# A nanobody on a bacterial dehydrogenase, swap by swap

Target, 3-hydroxyacyl-CoA dehydrogenase from an Actinomycetes bacterium (possibly one domain of it): MESKTMSPGEIAPTDASRELAFIAPAIIEVIEGARSVTQLGGLINEDVYQTLRRRAIEQATLRRERGLKPASYPKVTVTNIHQELQRPGLIDSIVLLRIKNRTRAMTVRLEHRIGRWLATAITVL

Starting binder, a nanobody of 115 residues: EVQLVESGGGLVQTGDSLRLSCAASGSIVNISEQAWFRQAPGKQRELVARVYFTDFIDYADFAKVRFTISRDTAKQTVYLQMSSLRPEDTAVYYCAVDTRRYDYWGQGTQVTVSS

Modelled complex:
Amino acid sequence: MESKTMSPGEIAPTDASRELAFIAPAIIEVIEGARSVTQLGGLINEDVYQTLRRRAIEQATLRRERGLKPASYPKVTVTNIHQELQRPGLIDSIVLLRIKNRTRAMTVRLEHRIGRWLATAITVL
Amino acid sequence: EVQLVESGGGLVQTGDSLRLSCAASGSIVNISEQAWFRQAPGKQRELVARVYFTDFIDYADFAKVRFTISRDTAKQTVYLQMSSLRPEDTAVYYCAVDTRRYDYWGQGTQVTVSS
Repeated sequence: MESKTMSPGEIAPTDASRELAFIAPAIIEVIEGARSVTQLGGLINEDVYQTLRRRAIEQATLRRERGLKPASYPKVTVTNIHQELQRPGLIDSIVLLRIKNRTRAMTVRLEHRIGRWLATAITVL
Repeated sequence: EVQLVESGGGLVQTGDSLRLSCAASGSIVNISEQAWFRQAPGKQRELVARVYFTDFIDYADFAKVRFTISRDTAKQTVYLQMSSLRPEDTAVYYCAVDTRRYDYWGQGTQVTVSS
């Protein structure tokens, strides 16, 4: 009886620091309206995609209702990444980011899917 | 259970074109992305091209100019059009499909490009 999934000889990676360093600032940029959520294709799953699209629309609406200027490109710096390997191919992480003069925290769940890490759940605190 | 079947490989000469196809043996729900990978003898498997559910496409650098990924969602089929083939494109080409719950891999199709 043959397996339905074949991934010959591959060992799931245990570290996603480089991926988190790309993904976390990009998520902030999407929410703030500086980056289209479609530019994160291949890095996020459909659930995260829909969440970010909704949040970006909500933030744009709030800015418009308050008469605020359109979103500018925020300077976002990752200051710390904490990763907890739950099992091979599954990481729960906390990313600390500096945005202007404040620090924000983001949680990101990553799953290793067809050759790379994919964000499958997020929370921006 | 569903299996992916690649076809269209073979022996060709430098400069030729080939079109690879990958079809599912049954229905796959919630496809989030479809991809082609390749593995040459003695090398690690590498991405060739990936299409995401938003139609975003990511190509490896070596593939950007010469290869095109496409799909027919009604047939659950993904294609790789390869042009201007070179001996270094010789490899086993694998199809992959990712969903929310499962990833599927084909058995591979051999592409051999002679000089």

Residues are numbered sequentially along each chain, not by an antibody scheme.

## The site on the target

The target offers a mixed surface. One part is a strand region with R113, I114, G115, R116 and L118, where two positive charges flank a greasy isoleucine. Another is the G41 and G42 loop, which leads through I44 and N45 into a helix carrying E46 and Y49. The flexible start of the chain, from E2 to S7, lies nearby.

Everything here is computed, not measured: a model predicts each complex, and its scores for those interfaces supply the changes in binding. Each mutant starts from the best design so far, and its swaps are kept only if the prediction improves.

## CDR1 and CDR2 beside the strand

What happens if the starting design takes E33Q + Y52F, trading an acid for its neutral amide in CDR1 and a tyrosine for phenylalanine in CDR2?

Prediction: the pair is expected to help, and becomes the best design so far. Q33's side chain hydrogen-bonds to the backbone of R113 and rests against I114, while F52 lies on G41, G42 and R116. The starting design has no reliable predicted placement, so the contacts cannot say why these residues beat the old ones.

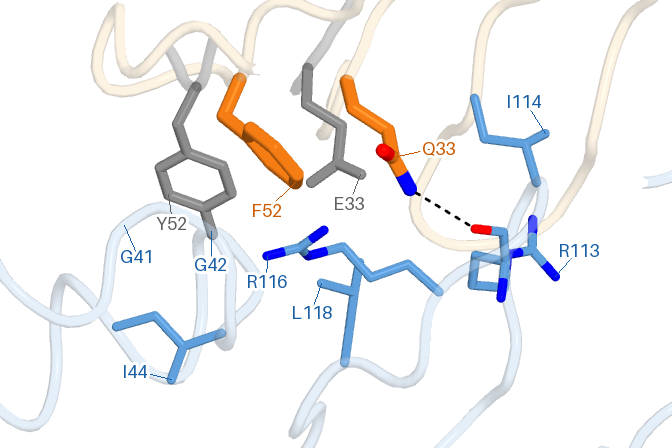
Close-up of E33Q and Y52F near target residues G41, G42, R113, I114 and R116, with the old side chains gray, the new ones orange and the target's residues blue. Each close-up shows one of several predicted models, with close polar atoms joined by dashes; the text follows the consensus of the predictions, so the two can differ.

## The tip of CDR2 and the CDR3 loop

Next comes F53Q + R100L + Y102W: a ring becomes an amide in CDR2, while CDR3 loses a charge and gains a larger aromatic. Does the complex tolerate it?

Prediction: affinity falls sharply, and the swaps are dropped. Before, F53 covers N45, E46 and Y49, R100 forms a salt bridge with D47, and Y102 only grazes R113. The mutant has no dependable pose. Leucine cannot replace arginine's charge, which may be part of the loss, but the three swaps are not separated.

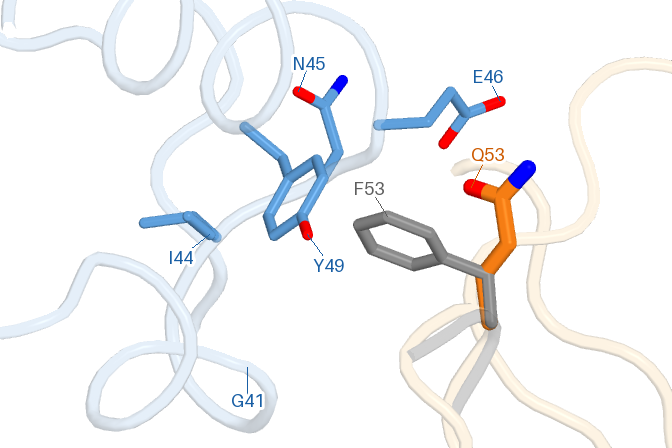
Close-up of F53Q, laid onto the earlier design's pose, near target residues N45, E46 and Y49.

What if CDR3 takes R101G + Y102R while CDR1 takes Q34A?

Prediction: the modelled interaction gets stronger, and all three swaps are carried forward. G101 now makes a backbone hydrogen bond to R113, where R101 merely brushed it. R102 touches R113 as lightly as Y102 did, and position 34 has no steady contact either way. Binder D103 now meets R113 and the backbone of I114, though T99's backbone bond to R113 and R100's salt bridge with D47 disappear. Glycine's flexibility may help the loop settle into this new arrangement.

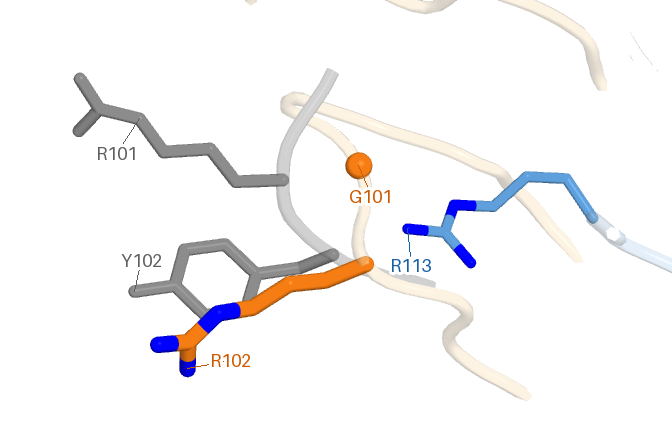
Close-up of R101G and Y102R near target residue R113.

Could charge serve at the CDR2 tip? This mutant tries F53R + T54D, with D103M in CDR3.

Prediction: it is expected to hurt badly, so the best design so far stands. F53 had covered N45, E46 and Y49, T54 had touched Y49, and D103 had joined R113 and I114. None of these contacts can be traced in the mutant, which lacks a trustworthy pose. Methionine cannot offer aspartate's charged, hydrogen-bonding group, one plausible cause among three.

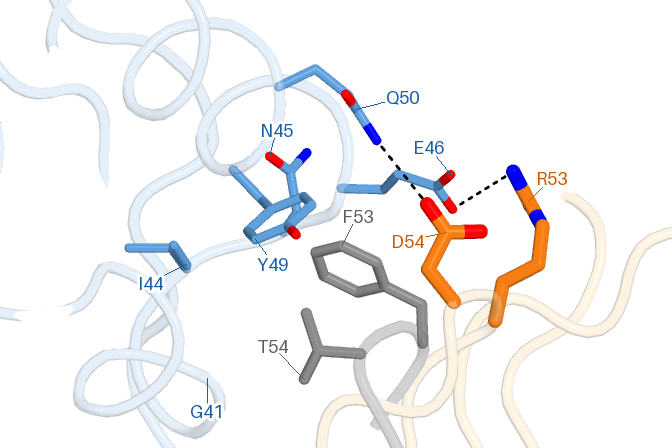
Close-up of F53R and T54D near target residues N45, E46 and Y49.

How does the complex respond to R50Q + D98V + D103W, which removes a positive charge from CDR2 and two negative ones from CDR3?

Prediction: the swaps strongly destabilize the complex and are rejected. R50 had hydrogen-bonded to the backbone of I114 and lain along R116 despite their like charges. D98 had paired with R113 in a salt bridge, and D103 had contacted R113 and I114. The new placement is unreliable; the loss of acids beside R113 is a likely contributor.

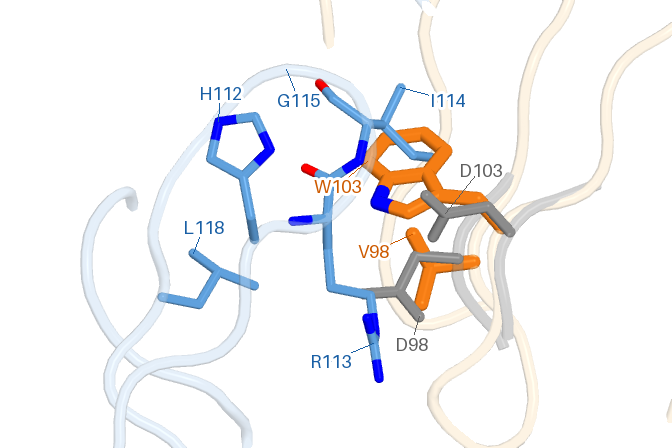
Close-up of D98V and D103W, laid onto the earlier design's pose, near target residues R113, I114 and L118.

## The centre, around I114 and R116

Is there room for bulk in CDR1? The next mutant combines Q33W + A35L with F56N in CDR2.

Prediction: affinity falls by a large margin, and nothing is kept. Q33 had bonded to R113's backbone and touched I114, A35 had skimmed I114, and F56 had sat on G42. With the swaps, no clear binding arrangement emerges. The larger side chains at 33 and 35 may simply crowd the centre, though F56N could also matter.

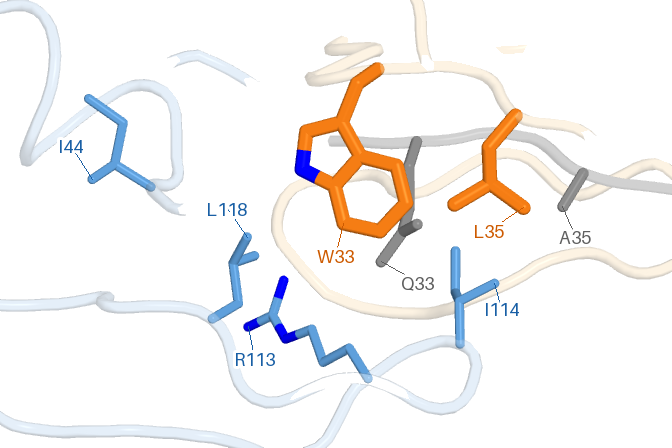
Close-up of Q33W and A35L near target residues R113, I114 and L118.

And if A35W + F52S + T54W enlarges two positions while shrinking a third?

Prediction: the modelled interaction gets much weaker, leaving the best design so far in place. The old F52 rested on G42 and R116, T54 on Y49, and A35 lay lightly near I114. The mutant's own contacts cannot be read with confidence. Serine is too small to provide phenylalanine's coverage, one possible reason.

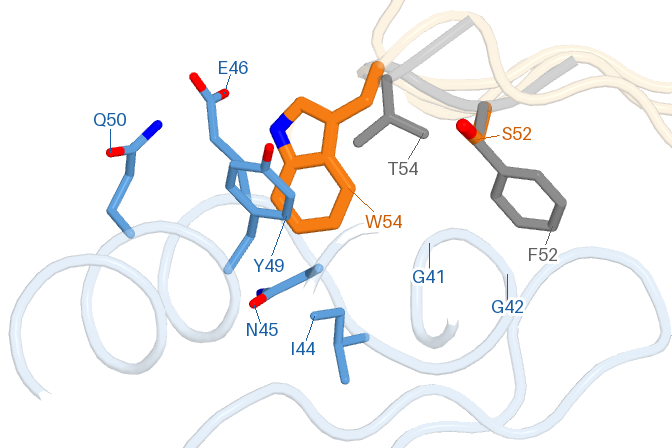
Close-up of F52S and T54W, laid onto the earlier design's pose, near target residues G41, G42 and Y49.

What does the smaller pair A35L + R50N do?

Prediction: it is expected to hurt severely, and is not adopted. R50's bond to the I114 backbone and its contact with R116 are no longer seen, nor is A35's light touch on I114, because the new pose is uncertain. Asparagine is much shorter than arginine and may not span the same surface; the leucine remains an equally open suspect.

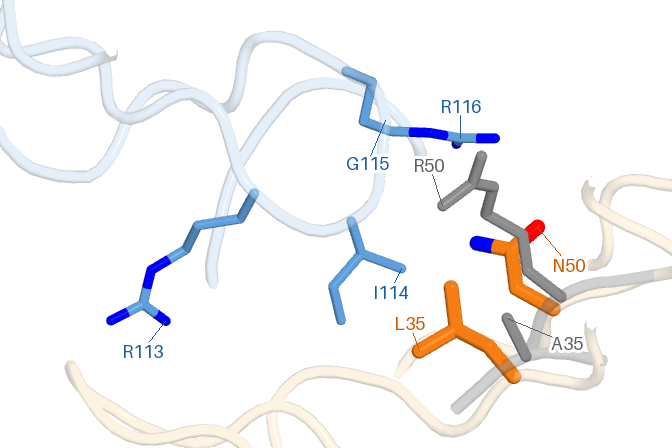
Close-up of A35L and R50N near target residues R113, I114 and R116.

Suppose position 50 keeps its positive charge, in R50K + F52I + D98Y. Is that gentler?

Prediction: the mutant is destabilized, plainly though less drastically, and is set aside. The binder shifts on the target. K50 pairs with E19, I52 moves to F22 and L43, and Y98 bonds to the I114 backbone and leans on R116. In exchange, Q33 loses its contacts with R113 and I114, and D98's salt bridge with R113 is gone. The new contacts apparently do not repay those losses.

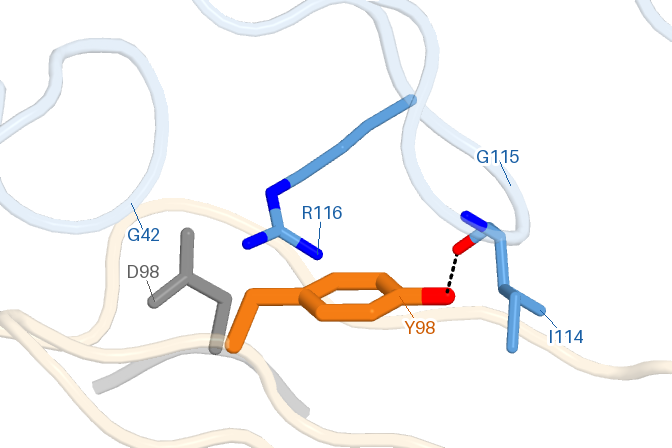
Close-up of D98Y, with the old binder laid onto the new pose, near target residues I114, G115 and R116.

## CDR1 at the helix, and position 50

Now N30G + S32D alters CDR1 while R50Y puts an aromatic ring in CDR2. Better or worse?

Prediction: affinity rises, and this becomes the best design so far. Y50 keeps the hydrogen bond to the I114 backbone and rests on both I114 and R116. D32 contacts N45 and bonds to the backbone of E46, despite the like charge of E46 itself. Q33 gains R116 and F56 gains G41, while F37 loses I114; position 30 has no steady contact. Tyrosine also removes a positive charge from beside R116, which may help.

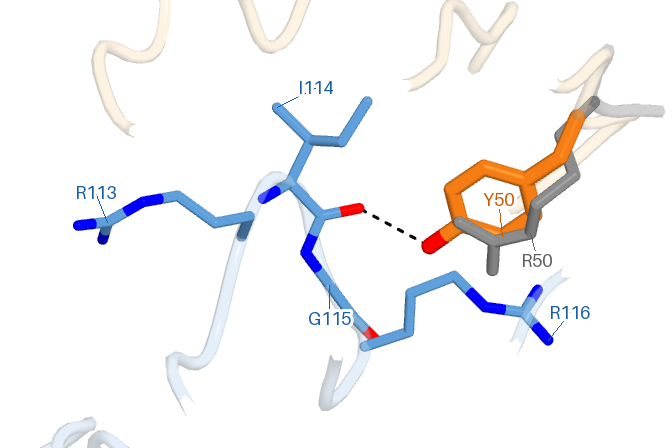
Close-up of R50Y near target residues R113, I114 and R116.

Can the middle be rebuilt with I31Y + Y50N + F52W + D103E?

Prediction: the complex is strongly destabilized, and the swaps are discarded. The pose moves. N50 only skims R116, losing the bond to I114's backbone; W52 reaches G41, G42 and L118 but leaves R116; E103 keeps its I114 contacts but drops R113. Position 31 touches nothing steadily in either design. Asparagine's small size may leave the centre poorly covered.

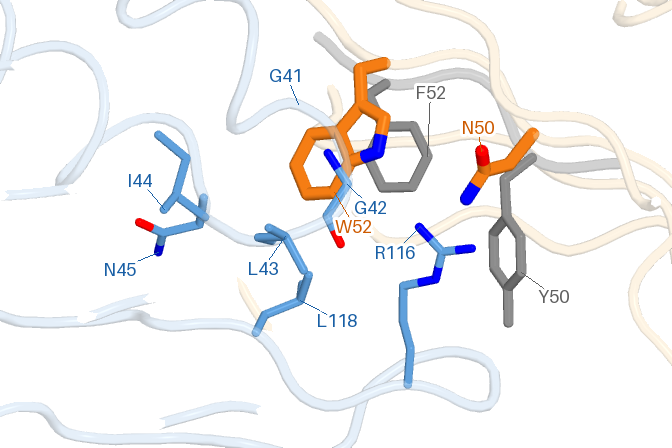
Close-up of Y50N and F52W near target residues G41, G42, R116 and L118.

What about F53L + A96H + D98N, three changes that alter shape or charge?

Prediction: affinity drops steeply, so they go no further. F53 had covered N45, E46 and Y49, A96 had met I114, and D98 had lain against R113 and I114. No firm pose replaces them. Asparagine is close to aspartate in size but lacks its negative charge, which may matter beside R113.

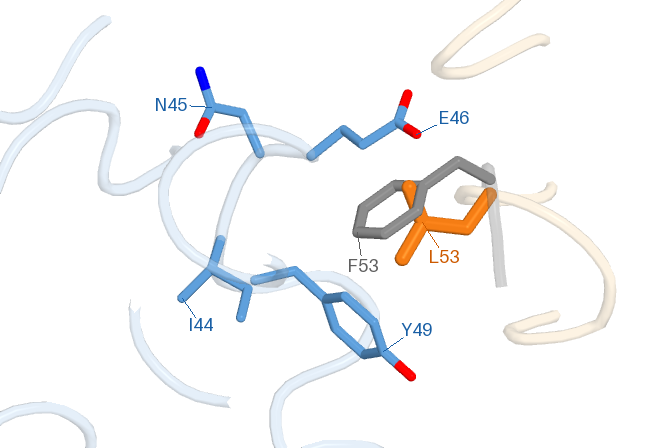
Close-up of F53L, laid onto the earlier design's pose, near target residues N45, E46 and Y49.

Does the interface survive D32G + Y50L + F56M + R100Q?

Prediction: it is expected to suffer heavily, and the best design so far is unchanged. Lost from view are D32's contacts with N45 and E46, Y50's with I114 and R116, and F56's with G41 and G42; R100 had no steady partner. The mutant's pose is not dependable. Leucine cannot make tyrosine's side-chain hydrogen bond, a possible part of the damage.

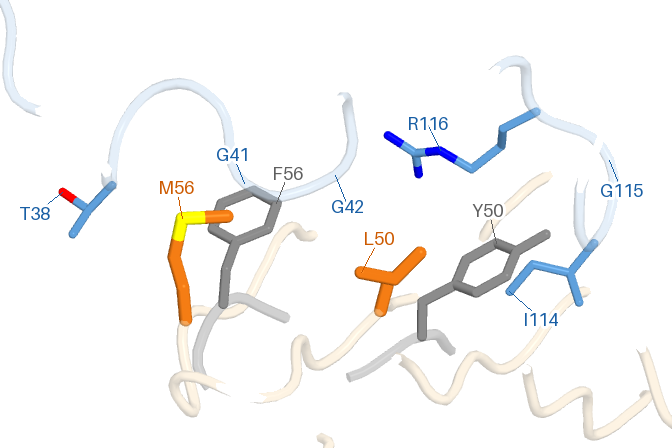
Close-up of Y50L and F56M near target residues G41, G42, I114 and R116.

## The CDR3 backbone and the edge of CDR2

T54S + G101P is a small pair: one methyl group removed, one glycine made proline. How much can it matter?

Prediction: a great deal; the modelled interaction gets far weaker, and the pair is refused. S54 just grazes Y49, where T54 had made fuller contact, and P101 loses G101's backbone hydrogen bond to R113. Proline's rigid ring probably disfavors the loop shape that glycine allowed.

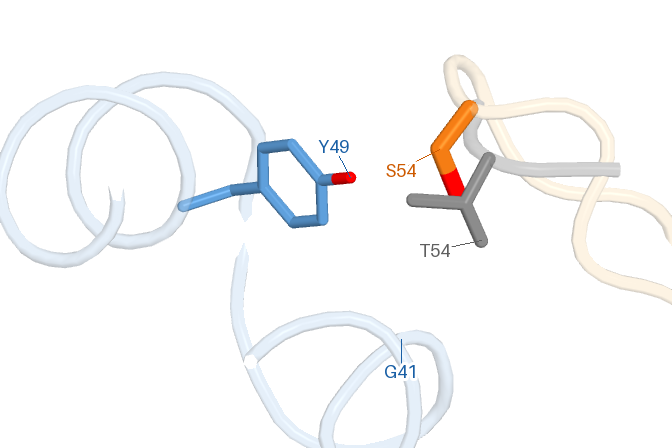
Close-up of T54S near target residues G41 and Y49.

What follows from Y50R + F56A + G101S + R102H?

Prediction: affinity falls sharply again, and the swaps are left out. R50 keeps the bond to I114's backbone and the contact with R116, but no longer covers I114. A56 loses G41 and G42, S101 loses its bond to R113, H102 touches nothing steadily, and Q33 leaves R116. New backbone bonds from T99 and R100 to R113 do not compensate. Returning a positive charge beside R116 may be one cost.

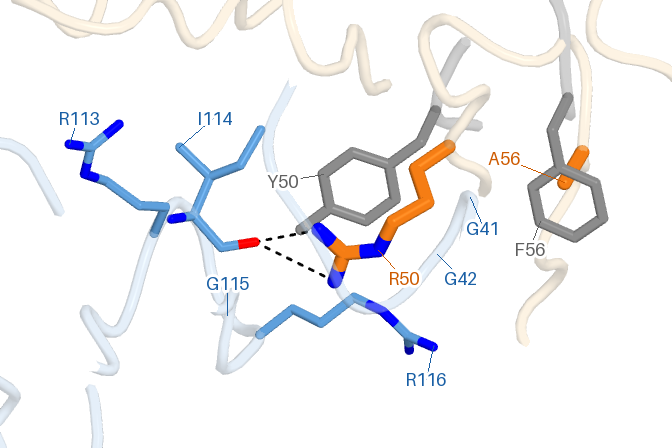
Close-up of Y50R and F56A near target residues G41, G42, I114 and R116.

Would the edge of CDR2 accept F56K + I57T + D58E, with T99A in CDR3?

Prediction: yes, the swaps are expected to help, and they form the new best design so far. K56's side chain bonds to the backbone of Q39 and still rests on G41, though it gives up G42. E58 preserves D58's salt bridge with R116. F52 gains G41, D103 loses R113, and positions 57 and 99 have no steady contacts before or after. Lysine's long, polar-ended chain may suit this edge.

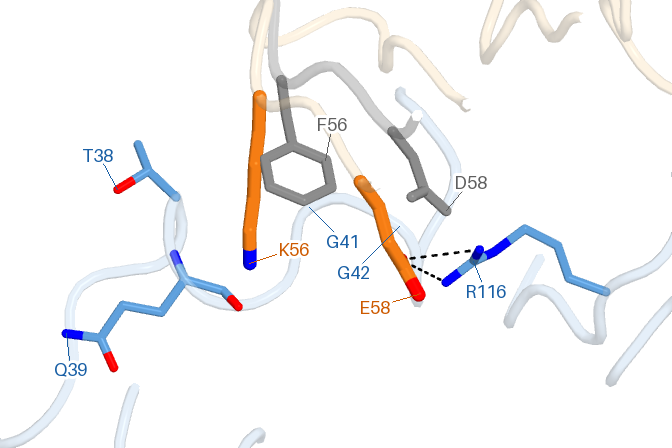
Close-up of F56K and D58E near target residues Q39, G41, G42 and R116.

Finally, what does D32Q + F53R + D98W do to that design?

Prediction: it is strongly destabilized, and the swaps are not kept. D32 had met N45 and E46, F53 had covered N45, E46 and Y49, and D98 had contacted R113 and I114. The mutant offers no reliable pose. Tryptophan brings bulk without aspartate's charge, a plausible problem near R113.

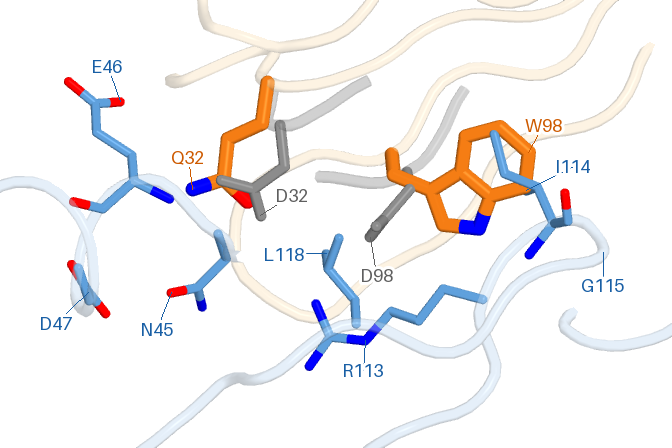
Close-up of D32Q and D98W, laid onto the earlier design's pose, near target residues N45, E46, R113 and I114.

The overall best is therefore the design carrying F56K + I57T + D58E + T99A on top of the earlier accepted swaps. It is predicted to be far better than the start, with moderate confidence in its interface.

Final design: EVQLVESGGGLVQTGDSLRLSCAASGSIVGIDQAAWFRQAPGKQRELVAYVFFTDKTEYADFAKVRFTISRDTAKQTVYLQMSSLRPEDTAVYYCAVDARGRDYWGQGTQVTVSS

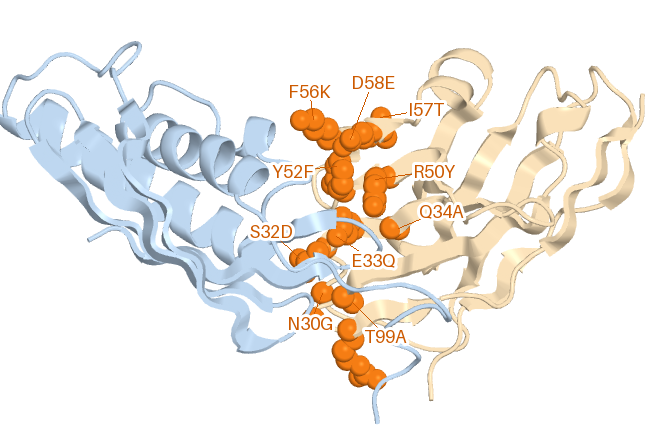
The whole final complex, with the target pale blue, the binder pale orange and the side chains that differ from the start shown as orange spheres.

## What this target wants from a binder

The predictions favor a polar, aromatic centre: Q33 and Y50 bonding to the backbones of R113 and I114, with F52 across G41, G42 and R116. At 50, arginine served earlier designs, but its return came with a loss, as did every other replacement tried. Position 35 is best left small.

Toward the helix, they favor phenylalanine at 53, threonine at 54 and aspartate at 32. Toward the arginines, they favor acids at 98, 103 and 58; aspartate or glutamate pairs with R116 at 58, but glutamate at 103 appeared only in a losing mutant. Glycine at 101 suits the CDR3 backbone, and lysine suits 56.

What to avoid is bulk at 33 or 35, lost charge at 98, and a polar or merely greasy stand-in for F53. These lessons stay provisional: every mutant combined swaps, so no position was tested alone.